User: The target is a J domain-containing protein from Actinopterygii.

Target sequence: MVSEPLYKSKTGYYEILDVVPGATQAQIKTAYYKQSFIYHPDRNAGSDAATVRFSEINEAYTVLGNKALRRKYDRGCG

Starting nanobody, numbered sequentially: QVQLQESGGGLVQPGGSLTLSCAASGYTSSIEMIGWFRQAPGKENEGVAAIITDNGFTTYADSVKGRFTISRDNAKDTVYLRMNSLKPEDTAIYYCASVHKDYRRRRLFRYWGQGTQVTVSS

This is the structural model for those sequences.
């Protein structure tokens, strides 16, 4: 009857990359490079938190950096 | 293939300035970002500044904002790090590294220079 947890927040990946949901693909690529620079394992060796963050950044970009996958994500089916 | 060579390191007094250079050679047209990193004795590697070649967008670590400026001379495939108001805490080996468009990417920064020592001491 209630549709929970039918849909996760659309801003999850956008928040991970620190970019607005209306961003262009060019803006998403720039955001990916910025966040990856901050949390790259070669900068943060021995930090579990940075390693987790870097993995999240790569996952977000796998979806948002691909137009078809982004479109599917934005539709809210996850 | 890309090679990166840092230069410009040295010994400087607190409050002084240095400019580091990162000269790129080889297949440099594939470079999408150049970053500067540093590693102080007993500390983890720290990203300092980066510049994206397509749009010139720059980013800085909070610890160096307002003191360091990254810039690029596209004609010479050289990136500069101008370091002002240097502090003993800035003492480190400084490395430049490049990001390339790479379908098989496992690490973002594919090529690294050998490093240049910066020592800030009274």
């Amino acid at each position: 009857m209630v549709s929970e947890p039918l849909y996760k927040s659309k801003t999850g990946y956008y928040e991970i990359l620190d970019v607005v949901p209306g961003a262009t693909q060019a803006q998403i690529k720039t955001a990916y490079y910025k966040q990856s620079f901050i949390y790259h394992p070669d900068r943060n060796a021995g930090s579990d938190a940075a390693t987790v963050r870097f993995s999240e950044i790569n996952e977000a970009y796998t979806v948002l950096g691909n137009k078809a996958l982004r479109r599917k994500y934005d539709r809210g089916c996850g | 293939q890309v090679q990166l060579q840092e230069s410009g390191g040295g010994l400087v007094q607190p409050g002084g300035s240095l400019t580091l250079s990162c000269a790129a050679s080889g297949y440099t047209s594939s470079i999408e970002m150049i970053g500067w990193f540093r590693q102080a004795p007993g500390k983890e590697n720290e990203g300092v500044a980066a510049i994206i070649t397509d749009n010139g967008f720059t980013t800085y670590a909070d610890s160096v904002k307002g003191r360091f400026t990254i810039s690029r001379d596209n004609a010479k495939d050289t990136v500069y790090l101008r370091m002002n108001s240097l502090k003993p805490e800035d003492t480190a080996i400084y490395y430049c590294a490049s990001v390339h468009k790479d379908y098989r990417r496992r690490r973002l920064f594919r090529y690294w220079g050998q490093g240049t020592q910066v020592t800030v001491s009274s």

Reply: All structures and binding effects here are predictions from computer-generated interfaces, not measurements.

User: What happens with S to D at position 30 in the binder's CDR1 and K to F at position 101 in CDR3?

Reply: The modelled interface deteriorates. Neither original residue touches the target consistently, and the mutant has no reliable pose, so contacts cannot explain the result. The starting design remains the incumbent.

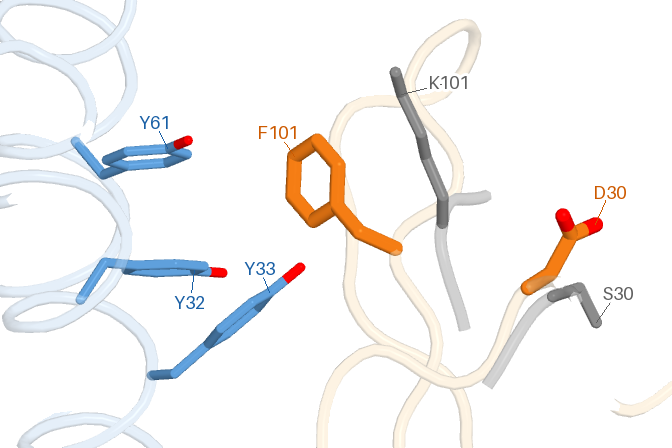
S to D at position 30 and K to F at position 101, overlaid on the earlier pose near target Y32, Y33 and Y61, with old side chains gray, new ones orange and target residues blue. Dashes in these pictures mark polar contacts in a single prediction; the text goes by what most predictions agree on, which may be fewer bonds.

User: What about R to W at position 107, in CDR3?

Reply: This is computed to be unfavorable. R107 has no stable partner on the target, and the placement of the tryptophan mutant is too uncertain to show why it fares worse.

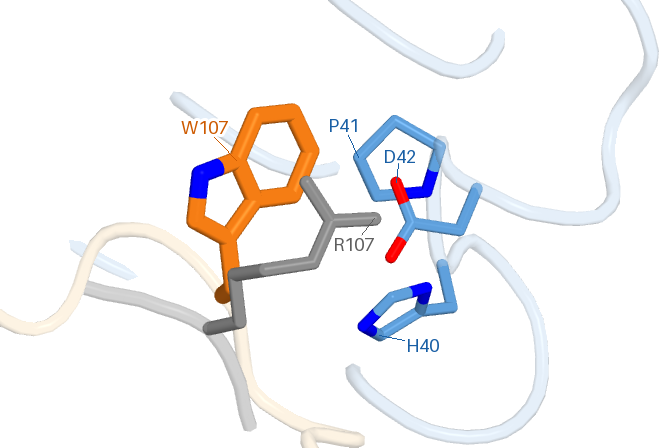
R to W at position 107, with target H40, P41 and D42.

User: And K to F at position 101 with R to S at position 110, both in CDR3?

Reply: The modelled interface improves, making this the incumbent. Two positively charged residues without steady contacts give way to two that engage the target. F101 nestles against target Y32, N58, Y61 and T62, and its backbone hydrogen-bonds to Y33. S110 hydrogen-bonds to target H40.

The pose also shifts. Binder M33, R106 and L108 gain contacts with target F37, T62 and F54 respectively, while a few others go, including binder E32's hydrogen bond to target Y33. A phenyl ring plausibly suits this tyrosine-rich helical surface, but F101 also appears in the first mutant, so the credit belongs to the pair.

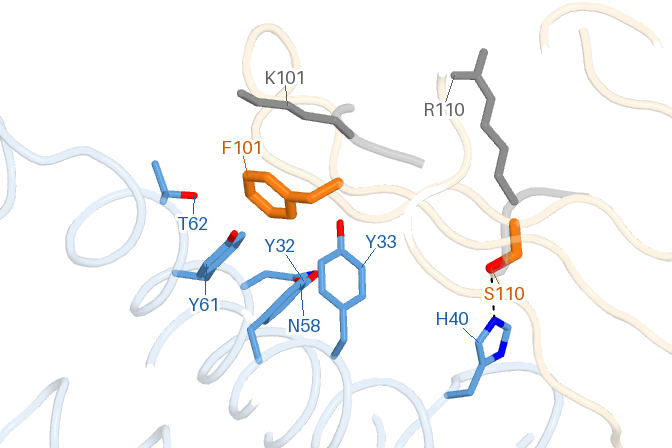
K to F at position 101 and R to S at position 110, with the old binder overlaid on the new pose beside target Y32, Y33, H40, N58, Y61 and T62.

User: Suppose those sites change again, with F to N at position 101 and S to L at position 110.

Reply: The modelled interface deteriorates sharply, and no dependable pose emerges. Asparagine offers little nonpolar surface to replace the ring, and leucine's side chain cannot hydrogen-bond to target H40. Either could contribute.

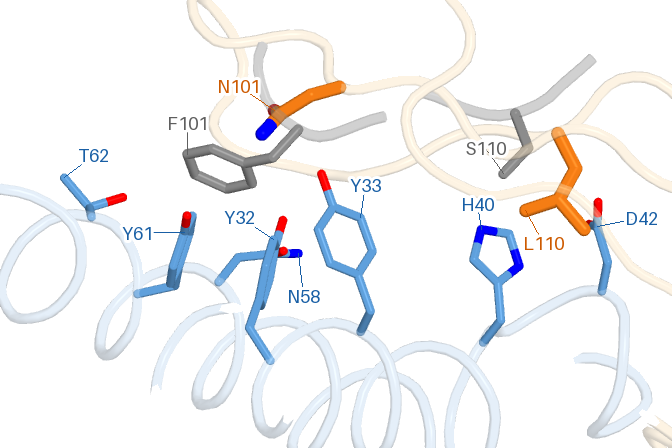
F to N at position 101 and S to L at position 110, with target Y32, Y33, H40 and Y61.

User: How does V to F at position 99, in CDR3, fare?

Reply: It is computed to be favorable and joins the incumbent. V99 rests on target Y33, whereas F99 reaches H40 in a target loop, probably because the larger ring offers a flat face to the histidine. Binder E32 regains its hydrogen bond to target Y33, and L108 packs against that tyrosine. Binder S110 and W112 lose hydrogen bonds to target H40 and D42, so neither bond seems essential.

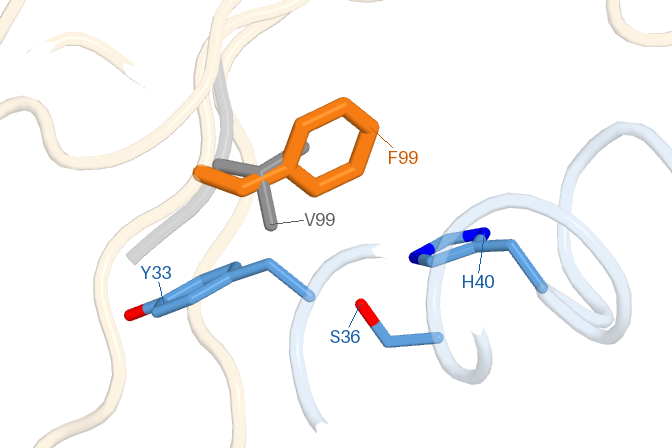
V to F at position 99, with target Y33, S36 and H40.

User: What of E to D at position 32 in CDR1, together with R to W at position 107?

Reply: The pair is computed to be unfavorable. Binder E32 forms a salt bridge with target K29 and a hydrogen bond to Y33. Aspartate keeps the charge but appears too short for either, retaining only packing on Y33. W107 merely grazes target N58. Binder F101 also loses its backbone hydrogen bond, and Y103 loses its hold on target G65.

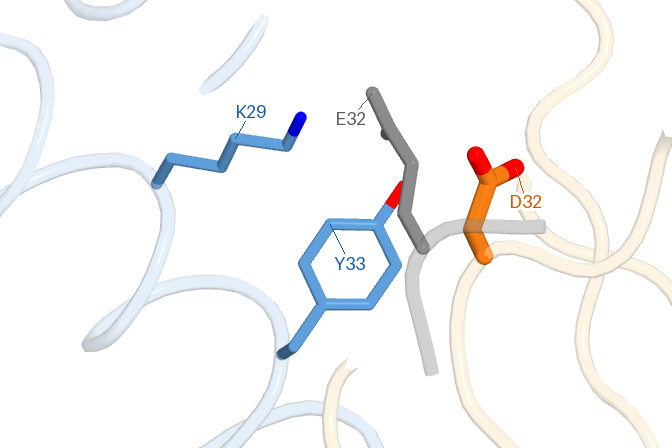
E to D at position 32, with target K29 and Y33.

User: And R to W at position 107 alone, on this incumbent?

Reply: The modelled interface deteriorates here too, so the shorter acid need not explain the previous result. Unlike arginine, W107 packs on target N58, but binder F101 loses both that contact and its backbone bond to target Y33. New contacts from binder Y95 and L108 do not compensate. The bulky indole may disturb how the loop sits.

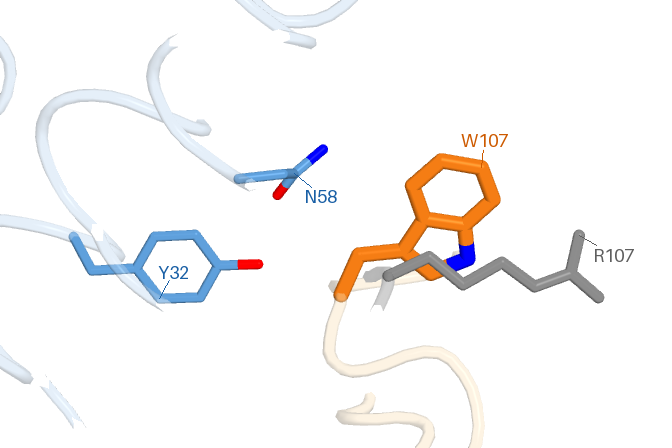
R to W at position 107, with target Y32 and N58.

User: In CDR2, what do D to M at position 54 and F to I at position 57 do?

Reply: The modelled interface is about as good as before, and the incumbent stays. D54's salt bridge with target K29 gives way to methionine packing on A26 and K29. I57 keeps the contact with target T30 but lacks the phenylalanine's contact with K34. These sites may be tolerant, or the two effects may cancel.

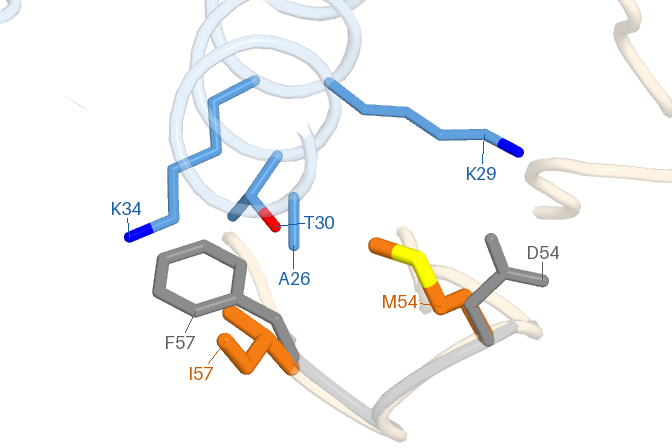
D to M at position 54 and F to I at position 57, with target A26, K29, T30 and K34.

User: Back in CDR3, what about F to L at position 101 and L to D at position 108?

Reply: That is computed to be strongly unfavorable, with no trustworthy pose. In the incumbent, L108 lies against target Y32, Y33 and F54, an aromatic patch where burying a charge would probably be costly. Losing the ring at 101 may add to the damage.

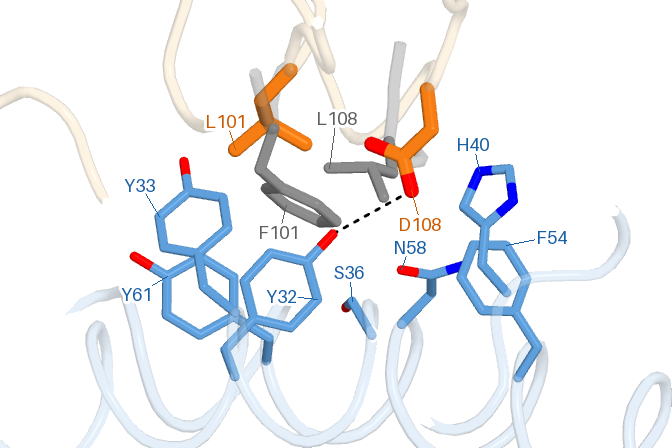
F to L at position 101 and L to D at position 108, with target Y32, Y33, F54 and Y61.

User: And F to L at position 101 paired with F to Y at position 99?

Reply: The modelled interface deteriorates greatly. Y99 still rests on target H40, but L101 only brushes Y33, giving up the phenylalanine's packing on Y32, N58, Y61 and T62. Nearby, binder Y103 loses its contacts with target Y61. This suggests that leucine cannot fill the ring's place, although the added hydroxyl at 99 could also matter.

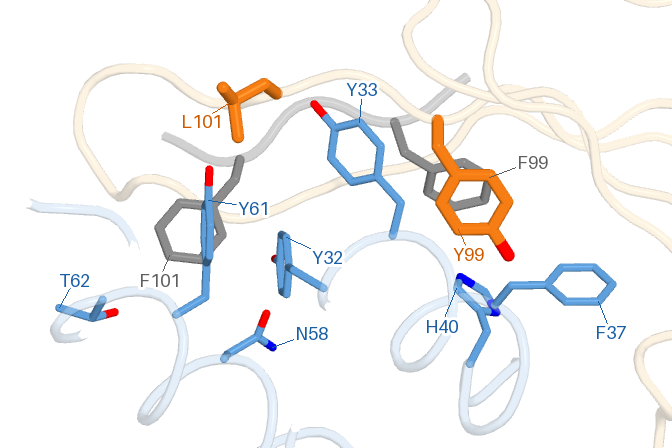
F to L at position 101 and F to Y at position 99, with target Y32, Y33, H40 and Y61.

User: What does R to K at position 106, in CDR3, change?

Reply: It is computed to be roughly neutral, so R106 stays. Both residues lean on target T62, suggesting that either long, basic side chain serves.

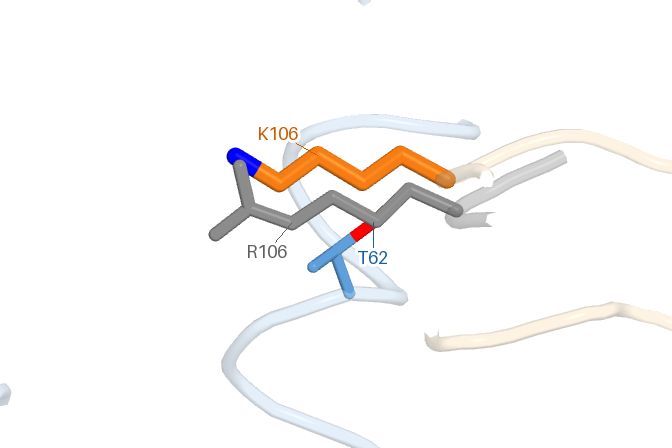
R to K at position 106, with target T62.

User: How about F to A at position 57 in CDR2 and Y to F at position 103 in CDR3?

Reply: The modelled interface improves, and both mutations enter the incumbent. Y103 packs on target Y61 and G65, hydrogen-bonding to Y61 and the G65 backbone. F103 gives up those bonds but spreads across Y61, T62, G65 and N66, where a helix meets a loop. Without the hydroxyl, the ring may settle more snugly. A57 hardly reaches target T30 and K34, which F57 covered, so a large residue seems unnecessary there. The separate contributions are unknown.

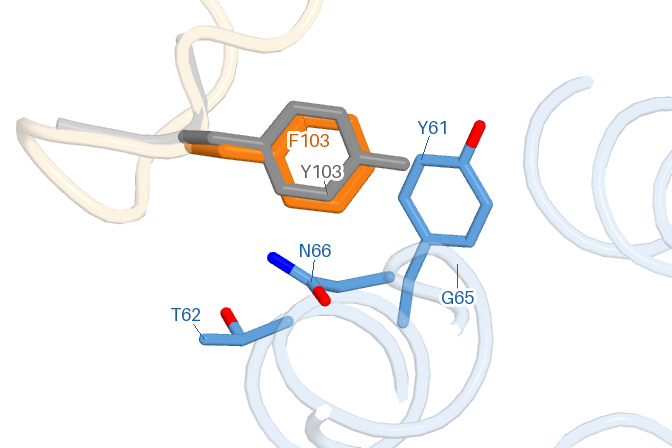
Y to F at position 103, with target Y61, T62, G65 and N66.

User: What follows from M to Q at position 33, in CDR1?

Reply: The modelled interface holds level, and M33 is retained. Methionine touches target Y33 and F37. Glutamine keeps the Y33 packing and hydrogen-bonds to that residue's backbone, but loses F37, apparently an even trade.

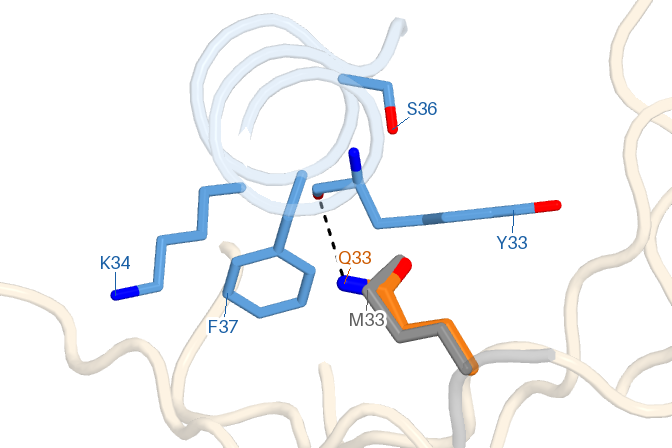
M to Q at position 33, with target Y33, K34, S36 and F37.

User: And F to T at position 103 with L to T at position 108?

Reply: These are computed to be highly unfavorable. T103 keeps no steady contact with the surface the ring covered, while T108 still touches target Y32 and Y33 but misses F54. Binder E32 and F101 also lose their hydrogen bonds to target Y33. Threonine is probably too small and polar for one or both sites.

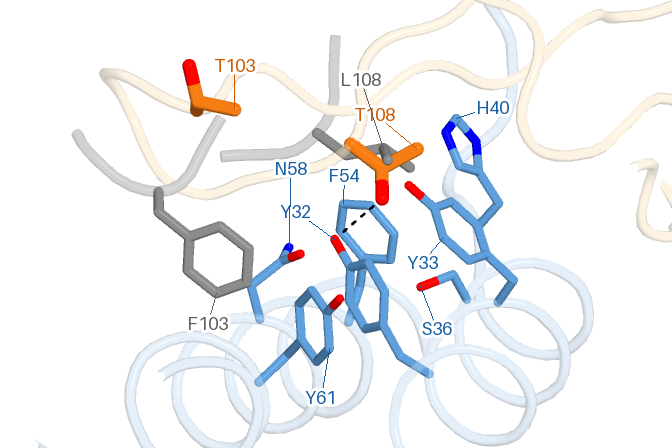
F to T at position 103 and L to T at position 108, with target Y32, Y33, F54 and Y61.

User: What about T to V at position 59, in CDR2?

Reply: The computed effect is negligible, and T59 stays. Similar in shape, valine preserves the packing on target F37 while dropping the contact with K34. The threonine hydroxyl seems to add little.

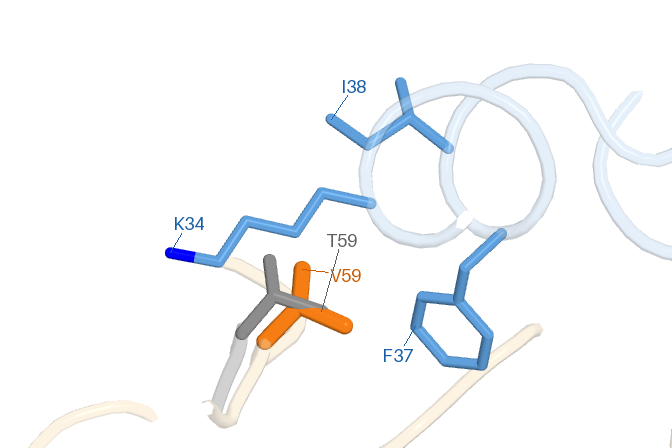
T to V at position 59, with target K34, F37 and I38.

User: What happens with M to Y at position 33 and F to W at position 101?

Reply: The modelled interface deteriorates markedly. W101 keeps all the phenylalanine's partners, so its own contacts do not explain the drop. The binder's new Y33 touches target Y33 but loses F37. Elsewhere, binder N55 loses its hydrogen bond to target T30, and T59 and F103 come off target F37 and T62, despite new contacts from N45 and F99. The added bulk at either site may nudge the binder out of place.

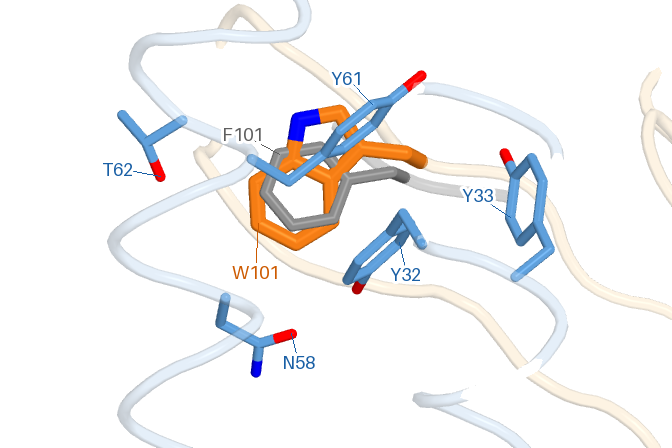
F to W at position 101, with target Y32, Y33, N58, Y61 and T62.

User: Which design comes out best overall?

Reply: The best carries F to A at position 57, V to F at position 99, K to F at position 101, Y to F at position 103 and R to S at position 110. Its modelled interface improves greatly on the start, though confidence in that interface is only moderate.

Its sequence is: QVQLQESGGGLVQPGGSLTLSCAASGYTSSIEMIGWFRQAPGKENEGVAAIITDNGATTYADSVKGRFTISRDNAKDTVYLRMNSLKPEDTAIYYCASFHFDFRRRRLFSYWGQGTQVTVSS

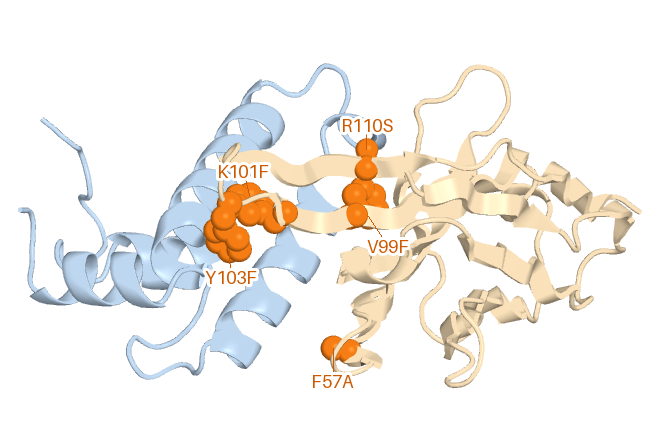
The whole final complex, with the target pale blue, the binder pale orange and side chains that differ from the start as orange spheres.

User: What does this target want from a binder?

Reply: The predictions favor aromatic and nonpolar CDR3 side chains spread over the target's helices. Binder F101 sits against target Y32, N58, Y61 and T62, F103 covers the surface from Y61 to N66, and L108 meets Y32, Y33 and F54. F99, facing target H40, is the only gain traced to a single mutation.

Around that core, they favor keeping glutamate at binder position 32, long enough to reach target K29 and Y33. Positions 33, 59 and 106 accept glutamine, valine and lysine respectively, and 57 can be small.

They disfavor tryptophan at 107, even when it adds a contact. Replacing F101 with asparagine, leucine or tryptophan, shrinking F103 to threonine, and making 108 polar or charged also look best avoided, though each appears only alongside another mutation.